The target is large ribosomal subunit protein uL23 from Candidatus Gottesmanbacteria.

Target sequence: MIQQSLVLKKPVITEKSINDAARGVYTFEVDVKADKNIIRKTINEMFNVHVTKITTVRIKGKKRSAGKKRIAVFQPDRKKARVRLKSGEKISLFEVGQTK

Starting nanobody, numbered sequentially along the chain: EVQLLESGGGEVQPGGSLRLSCAASGFTISSYYMSWYRQAPGKQREWVSVILRRGLTQYAESVKGRFTISRDNAKNTLYLQMSSLRAEDTAVYYCVRGFLPFGGIFILDPEYWGQGTLVTVKP

Predicted structure:
Amino acid sequence: MIQQSLVLKKPVITEKSINDAARGVYTFEVDVKADKNIIRKTINEMFNVHVTKITTVRIKGKKRSAGKKRIAVFQPDRKKARVRLKSGEKISLFEVGQTK
Amino acid sequence: EVQLLESGGGEVQPGGSLRLSCAASGFTISSYYMSWYRQAPGKQREWVSVILRRGLTQYAESVKGRFTISRDNAKNTLYLQMSSLRAEDTAVYYCVRGFLPFGGIFILDPEYWGQGTLVTVKP
Repeated sequence: MIQQSLVLKKPVITEKSINDAARGVYTFEVDVKADKNIIRKTINEMFNVHVTKITTVRIKGKKRSAGKKRIAVFQPDRKKARVRLKSGEKISLFEVGQTK
Repeated sequence: EVQLLESGGGEVQPGGSLRLSCAASGFTISSYYMSWYRQAPGKQREWVSVILRRGLTQYAESVKGRFTISRDNAKNTLYLQMSSLRAEDTAVYYCVRGFLPFGGIFILDPEYWGQGTLVTVKP
């Protein structure tokens, strides 16, 4: 049996993503190994919402040769998911700085 | 009144197994996110596992493949089956109603914490 690690690593909270949230689109950094099915299921169950569209992007980590400085700097791969919710549904995480 | 009563902790040798139980009262466990957290001496609390309201489970990478969260809705009881235990698993384990993702910045469901049960894995 293959167990699933934490699928949603963090919300992507930027001026753009907050604007997207007003249109029902939410952005998360997710486990690189997570597919669209598990991401959708996790969001639906975690926030009691209905994801109608999902797009993922794998962001390749960069290998950097630091000139002659010897220590390679590696950035690991990351994955982002943008999800659209059913009309009228919201995820309050994107309102944390605005809920008061 | 909400109560969470953990049991099943104890001493175990490396590679051993334990099953933690958490008897819940005052609420129906399947209506909430239920989690296990742990805190080793001198360390911050860390998330171990969660079972979501509809039964989807997720695990911290450090315990994936060794620990299994489950619940028995008829007994209103949450479980953590731990196997292949290691010295670094030594901690007080907490049954938690709720889930505190993203380093605890947000709380999904109002949190309630049990008293904790000590698990000691001998070096």

All structures and outcomes here are computed predictions, not experimental measurements.

## Q58S and F102Y

Is it true that Q58S with F102Y changes binding very little? No, predicted binding deteriorates, so the starting design remains the current lead. In CDR2, Q58 hydrogen-bonds to the target's T42 and V7 backbone, while F102 in CDR3 lies against target L8 through P11 and L93. This design cannot be placed reliably, but serine may be too short to make glutamine's bonds.

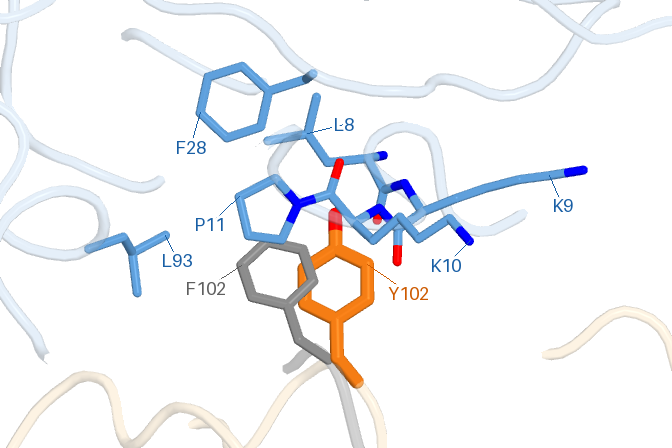
F102Y overlaid on the earlier pose, with the old side chain gray, the new one orange, and target L8 through P11, F28 and L93 blue. Only one of the repeated predictions is pictured each time, with dashes for its possible hydrogen bonds; the discussion ignores those that don't recur across predictions.

## L52R and F99Y

How does L52R with F99Y compare with the current lead? Its predicted affinity falls far short. Binder L52 in CDR2 and F99 in CDR3 both touch target M46, and L52 also meets target E45. No dependable pose emerges, though added charge and polarity plausibly suit the greasy methionine poorly.

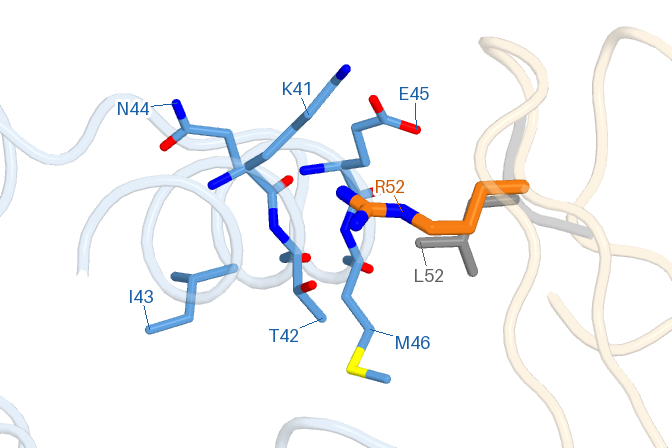
L52R overlaid on the earlier pose, beside target K41 through M46.

## L56K and F106Y

What effect do L56K and F106Y have on binding? The prediction is strongly unfavourable. L56 in CDR2 rests on the target's helical I38 and T42, and F106 in CDR3 on its L93 and V96. The new contacts are uncertain. Lysine's charge may be unwelcome beside I38, but this pair does not isolate it.

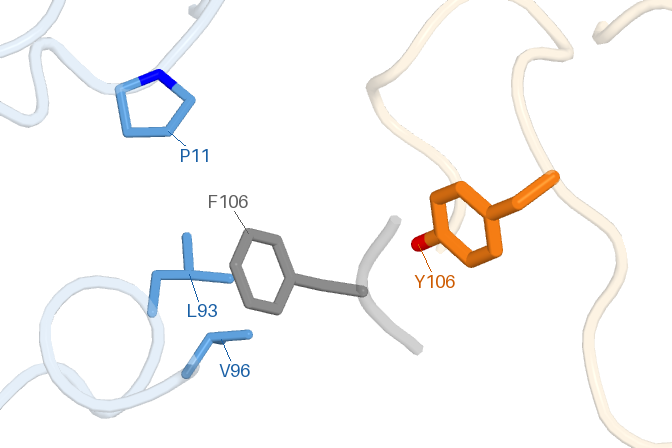
F106Y overlaid on the earlier pose, near target P11, L93 and V96.

## L56W and Y59T

Do L56W and Y59T make a better or a worse binder? A worse one, by prediction. Y59 in CDR2 leans on target Q3 and pairs its backbone with target Q4 and L6. With no trustworthy pose, we can only infer that threonine covers Q3 less well, or that tryptophan crowds leucine's spot on the target helix.

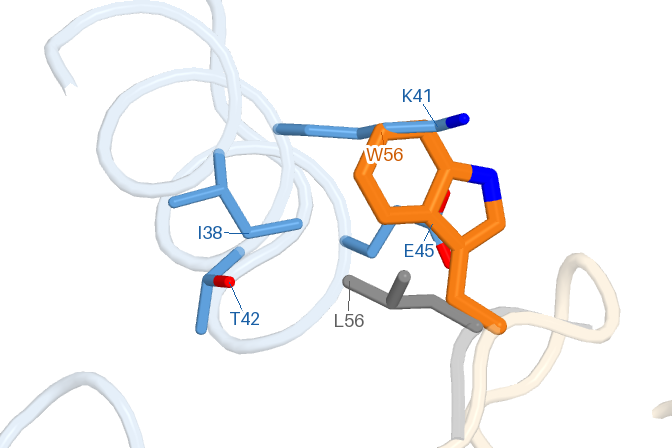
L56W overlaid on the earlier pose, beside target I38, K41, T42 and E45.

## L52F and I105Q

What do L52F and I105Q do to complex formation? They are predicted to favour it, and this design becomes the current lead. Binder F52 keeps leucine's contacts with target E45 and M46 and also reaches T42, although binder L108 loses target F47. Position 105 in CDR3 has no lasting contact before or after. Broader coverage of the helix by the ring is a plausible explanation, but Q105 could contribute indirectly.

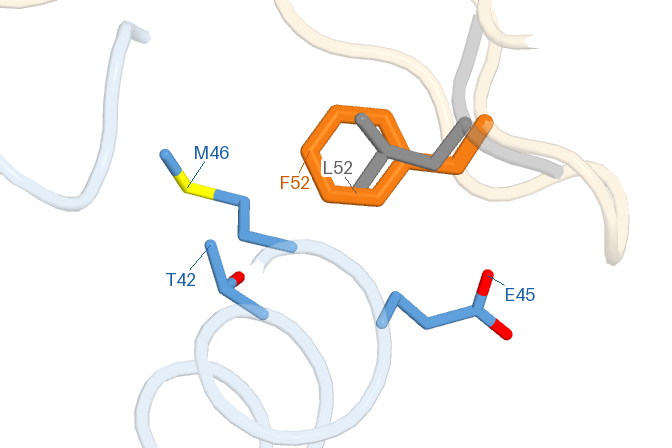
L52F beside target T42, E45 and M46.

## F52Y and Q105V

Is binding about the same with F52Y and Q105V? No, it is predicted to deteriorate sharply. Binder Y52 still meets target E45 and M46 but loses T42, and binder Q58 loses its hydrogen bond to the target's V7 backbone. Binder V105, like Q105, makes no persistent contact. The added hydroxyl may nudge CDR2 out of position.

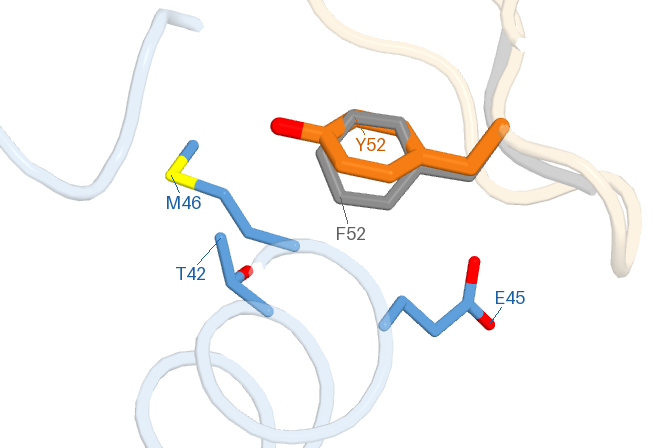
F52Y beside target T42, E45 and M46.

## Q58M and Y59Q

How does Q58M with Y59Q measure up to the current lead? It falls far short in predicted affinity. Binder Q58 and Y59 hold the target's N-terminal loop through packing and hydrogen bonds. The new arrangement is unresolved, but methionine lacks the amide that links target V7 and T42, a likely cost.

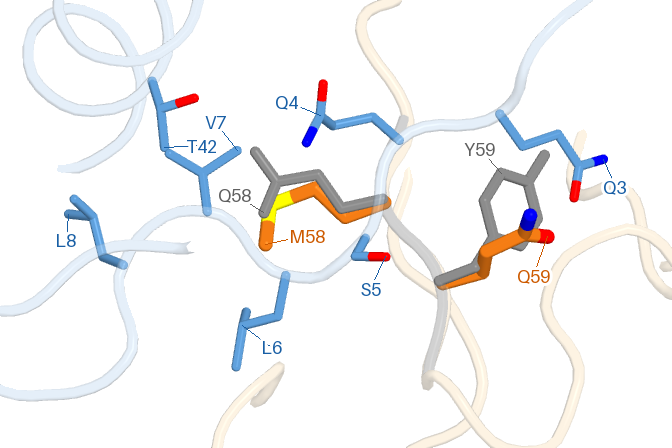
Q58M and Y59Q overlaid on the earlier pose, with target Q3 through L8 and T42.

## Q58Y and P110R

How do Q58Y and P110R affect binding? Predicted binding suffers badly. P110 in CDR3 has no stable target contact, whereas binder Q58 fits against target L6, V7 and T42. The model gives no reliable placement. Tyrosine may be too bulky there, or losing proline may reshape CDR3.

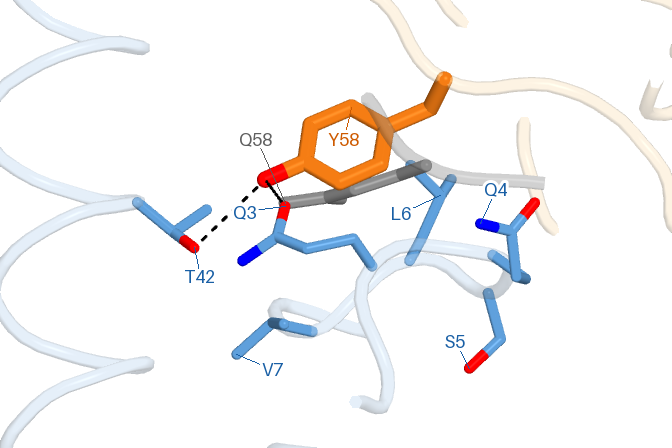
Q58Y with target Q3 through V7 and T42.

## L56R and F106M

Is the binder better or worse with L56R and F106M? It is predicted to be much worse. In the current lead, L56 covers target I38 and T42, and F106 sits against target F47 and L93. The replacements cannot be located with confidence, but adding charge at the first patch or removing a ring at the second could disrupt hydrophobic packing.

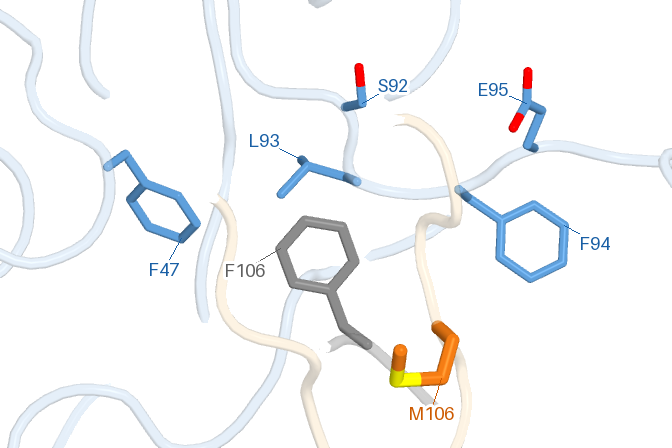
F106M with target F47 and S92 through E95.

## F52Y and L56Q

How should complex formation respond to F52Y and L56Q? It is predicted to be strongly disfavoured. Binder F52 and L56 together present a nonpolar face to the target helix at I38, T42, E45 and M46. Both mutations make that face more polar, which may explain the result, though no clear pose confirms it.

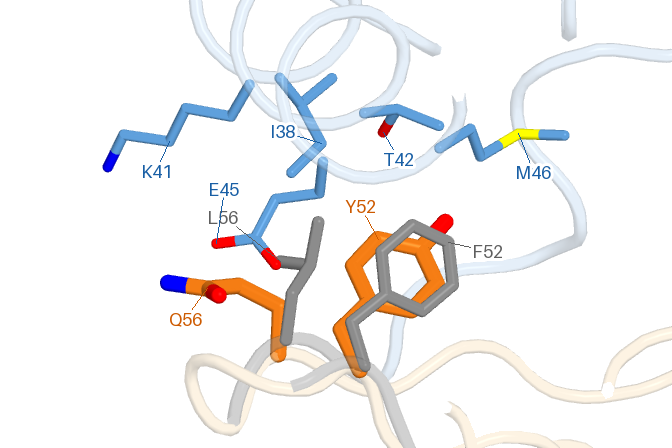
F52Y and L56Q overlaid on the earlier pose, beside target I38, T42, E45 and M46.

## F52V and R53Y

Is it true that F52V with R53Y makes little difference? No, predicted binding drops steeply. Binder F52 spans target T42, E45 and M46, while its neighbour R53 only grazes E45. The new geometry is uncertain. Valine probably reaches less of the helix, and tyrosine removes a positive charge near the glutamate.

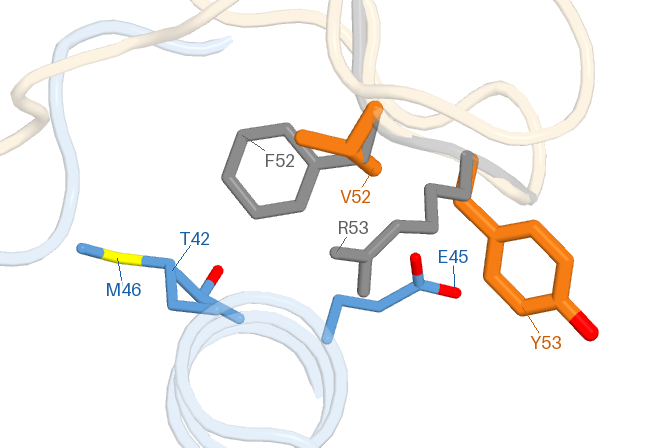
F52V and R53Y overlaid on the earlier pose, beside target T42, E45 and M46.

## Y33H and F106Y

How does Y33H with F106Y compare in affinity? It is predicted to outperform the current lead by a wide margin, and takes its place. Binder Y106 keeps the ring against target F47 and L93 and adds a hydrogen bond to target S92. In CDR1, H33 retains tyrosine's bond to the target's E45 backbone but gives up its contacts with M46.

Elsewhere, binder Q58 gains target Q4, binder L108 regains target F47, and binder F52 loses target T42. Tyrosine seems well suited to a greasy patch with a serine at its edge, though neither mutation can claim the gain alone. F106Y also appeared in the losing design with L56K, which suggests lysine was the liability there.

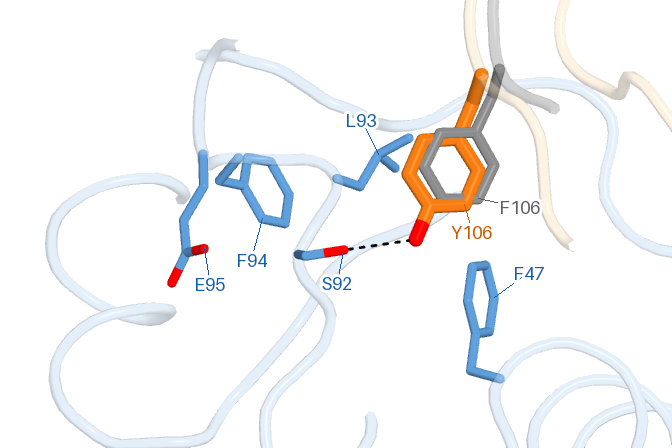
F106Y with target F47 and S92 through E95.

## F99I and E111Y

What is the effect of F99I and E111Y? It is very unfavourable for predicted binding. Binder F99 presses against target M46, whereas I99 only brushes it. Position 111 in CDR3 makes no consistent contact with either side chain. Reduced cover over the methionine is the visible change and a plausible cause.

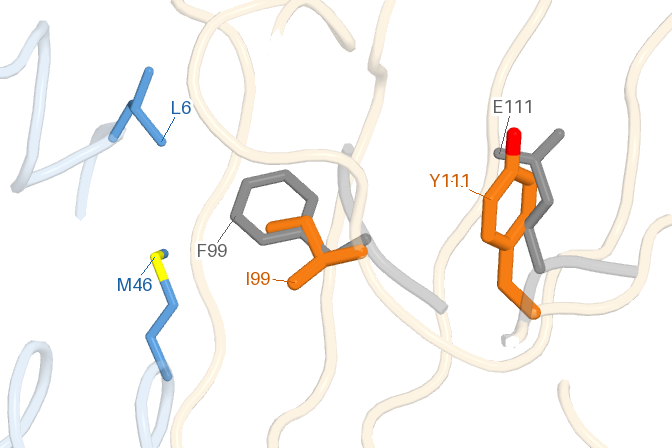
F99I and E111Y with target L6 and M46.

## H33E and L56I

Do H33E and L56I improve the binder or worsen it? They are predicted to worsen it greatly. Binder H33 bonds to the target's E45 backbone, and binder L56 touches target I38. No convincing pose results. Glutamate may be repelled by E45, and isoleucine, though hydrophobic, branches differently from leucine.

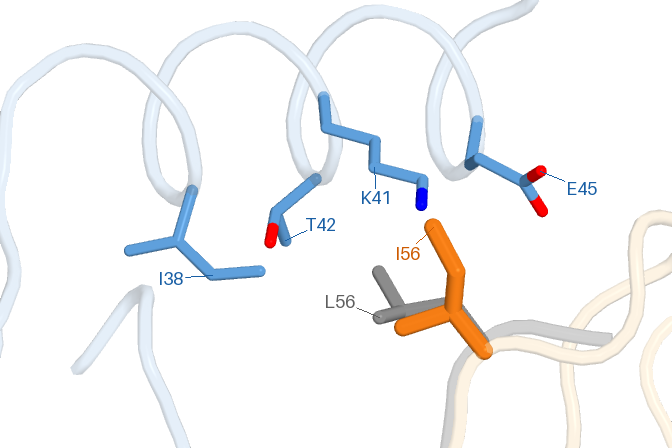
L56I overlaid on the earlier pose, beside target I38, K41, T42 and E45.

## R54Y and Q58L

What happens to complex formation with R54Y and Q58L? It is predicted to be heavily disfavoured. R54 in CDR2 forms a salt bridge with target E45, and binder Q58 hydrogen-bonds to target V7 and T42. Although the new pose is in doubt, tyrosine cannot supply that charge, nor leucine those side-chain bonds, so both may contribute.

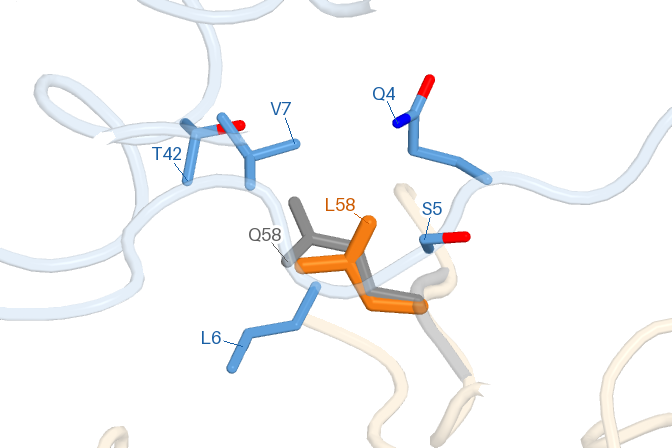
Q58L overlaid on the earlier pose, with target Q4 through V7 and T42.

## L56K and Y59N

Do L56K and Y59N leave binding nearly unchanged? No, modelled binding is far weaker. The mutations put a charge where binder L56 meets target I38 and remove the ring resting on target Q3. Either could loosen the packing, but the complex is too uncertain to tell.

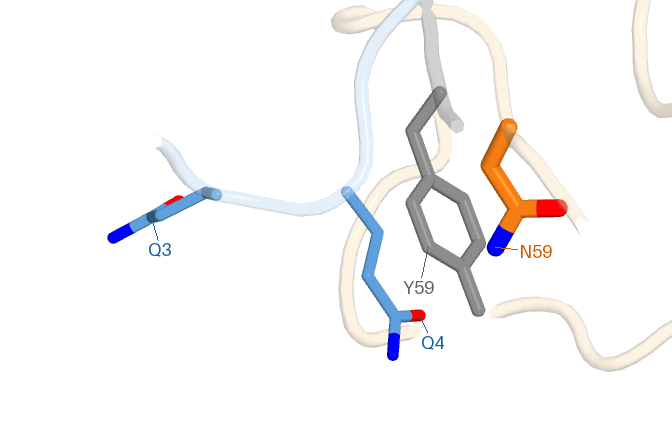
Y59N overlaid on the earlier pose, beside target Q3 and Q4.

## Y59R and F102Y

Where does Y59R with F102Y stand against the current lead? Its predicted affinity is far lower. Binder R59 keeps the backbone pairing and adds contacts with target Q4. Binder Y102, however, loses target L8, F28 and F47 while picking up M46. In the framework, K64 lets go of target S5 and F67 of target Q3, although binder F52 regains target T42. The hydroxyl may fit the hydrophobic pocket poorly, consistent with the earlier F102Y design.

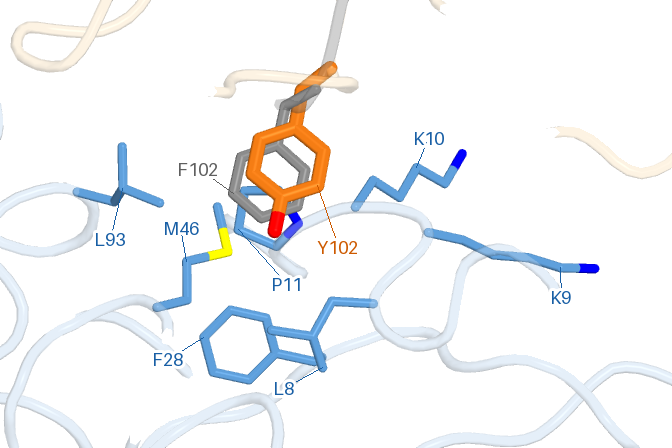
F102Y with target L8 through P11, F28, M46 and L93.

## What this target wants

The best design carries Y33H, L52F, I105Q and F106Y, and is predicted to bind far better than the start.

Its sequence is: EVQLLESGGGEVQPGGSLRLSCAASGFTISSYHMSWYRQAPGKQREWVSVIFRRGLTQYAESVKGRFTISRDNAKNTLYLQMSSLRAEDTAVYYCVRGFLPFGGQYILDPEYWGQGTLVTVKP

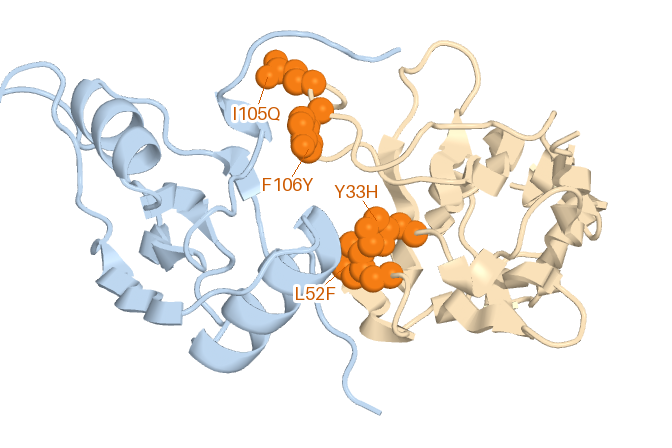
The final complex, with the target pale blue, the binder pale orange and the mutated side chains as orange spheres.

Along the target helix, the predictions favour nonpolar binder residues: phenylalanine at 52 and 99 against M46, and leucine at 56 against I38. Beside them, the best design engages target E45 with histidine at 33 and a positive arginine at 54. At the target's N-terminal loop, they favour the amide of binder Q58 and the ring and backbone pairing of Y59. Around target F47 and L93, they favour binder aromatics: phenylalanine in the pocket at 102, and tyrosine at 106, within reach of target S92.

Because the mutations come in pairs, each preference is an inference. Still, the predictions argue against replacing binder L56, Q58 or Y59, shrinking 52 or 99, adding polarity at 52, 99 or 102, or putting an acid at 33.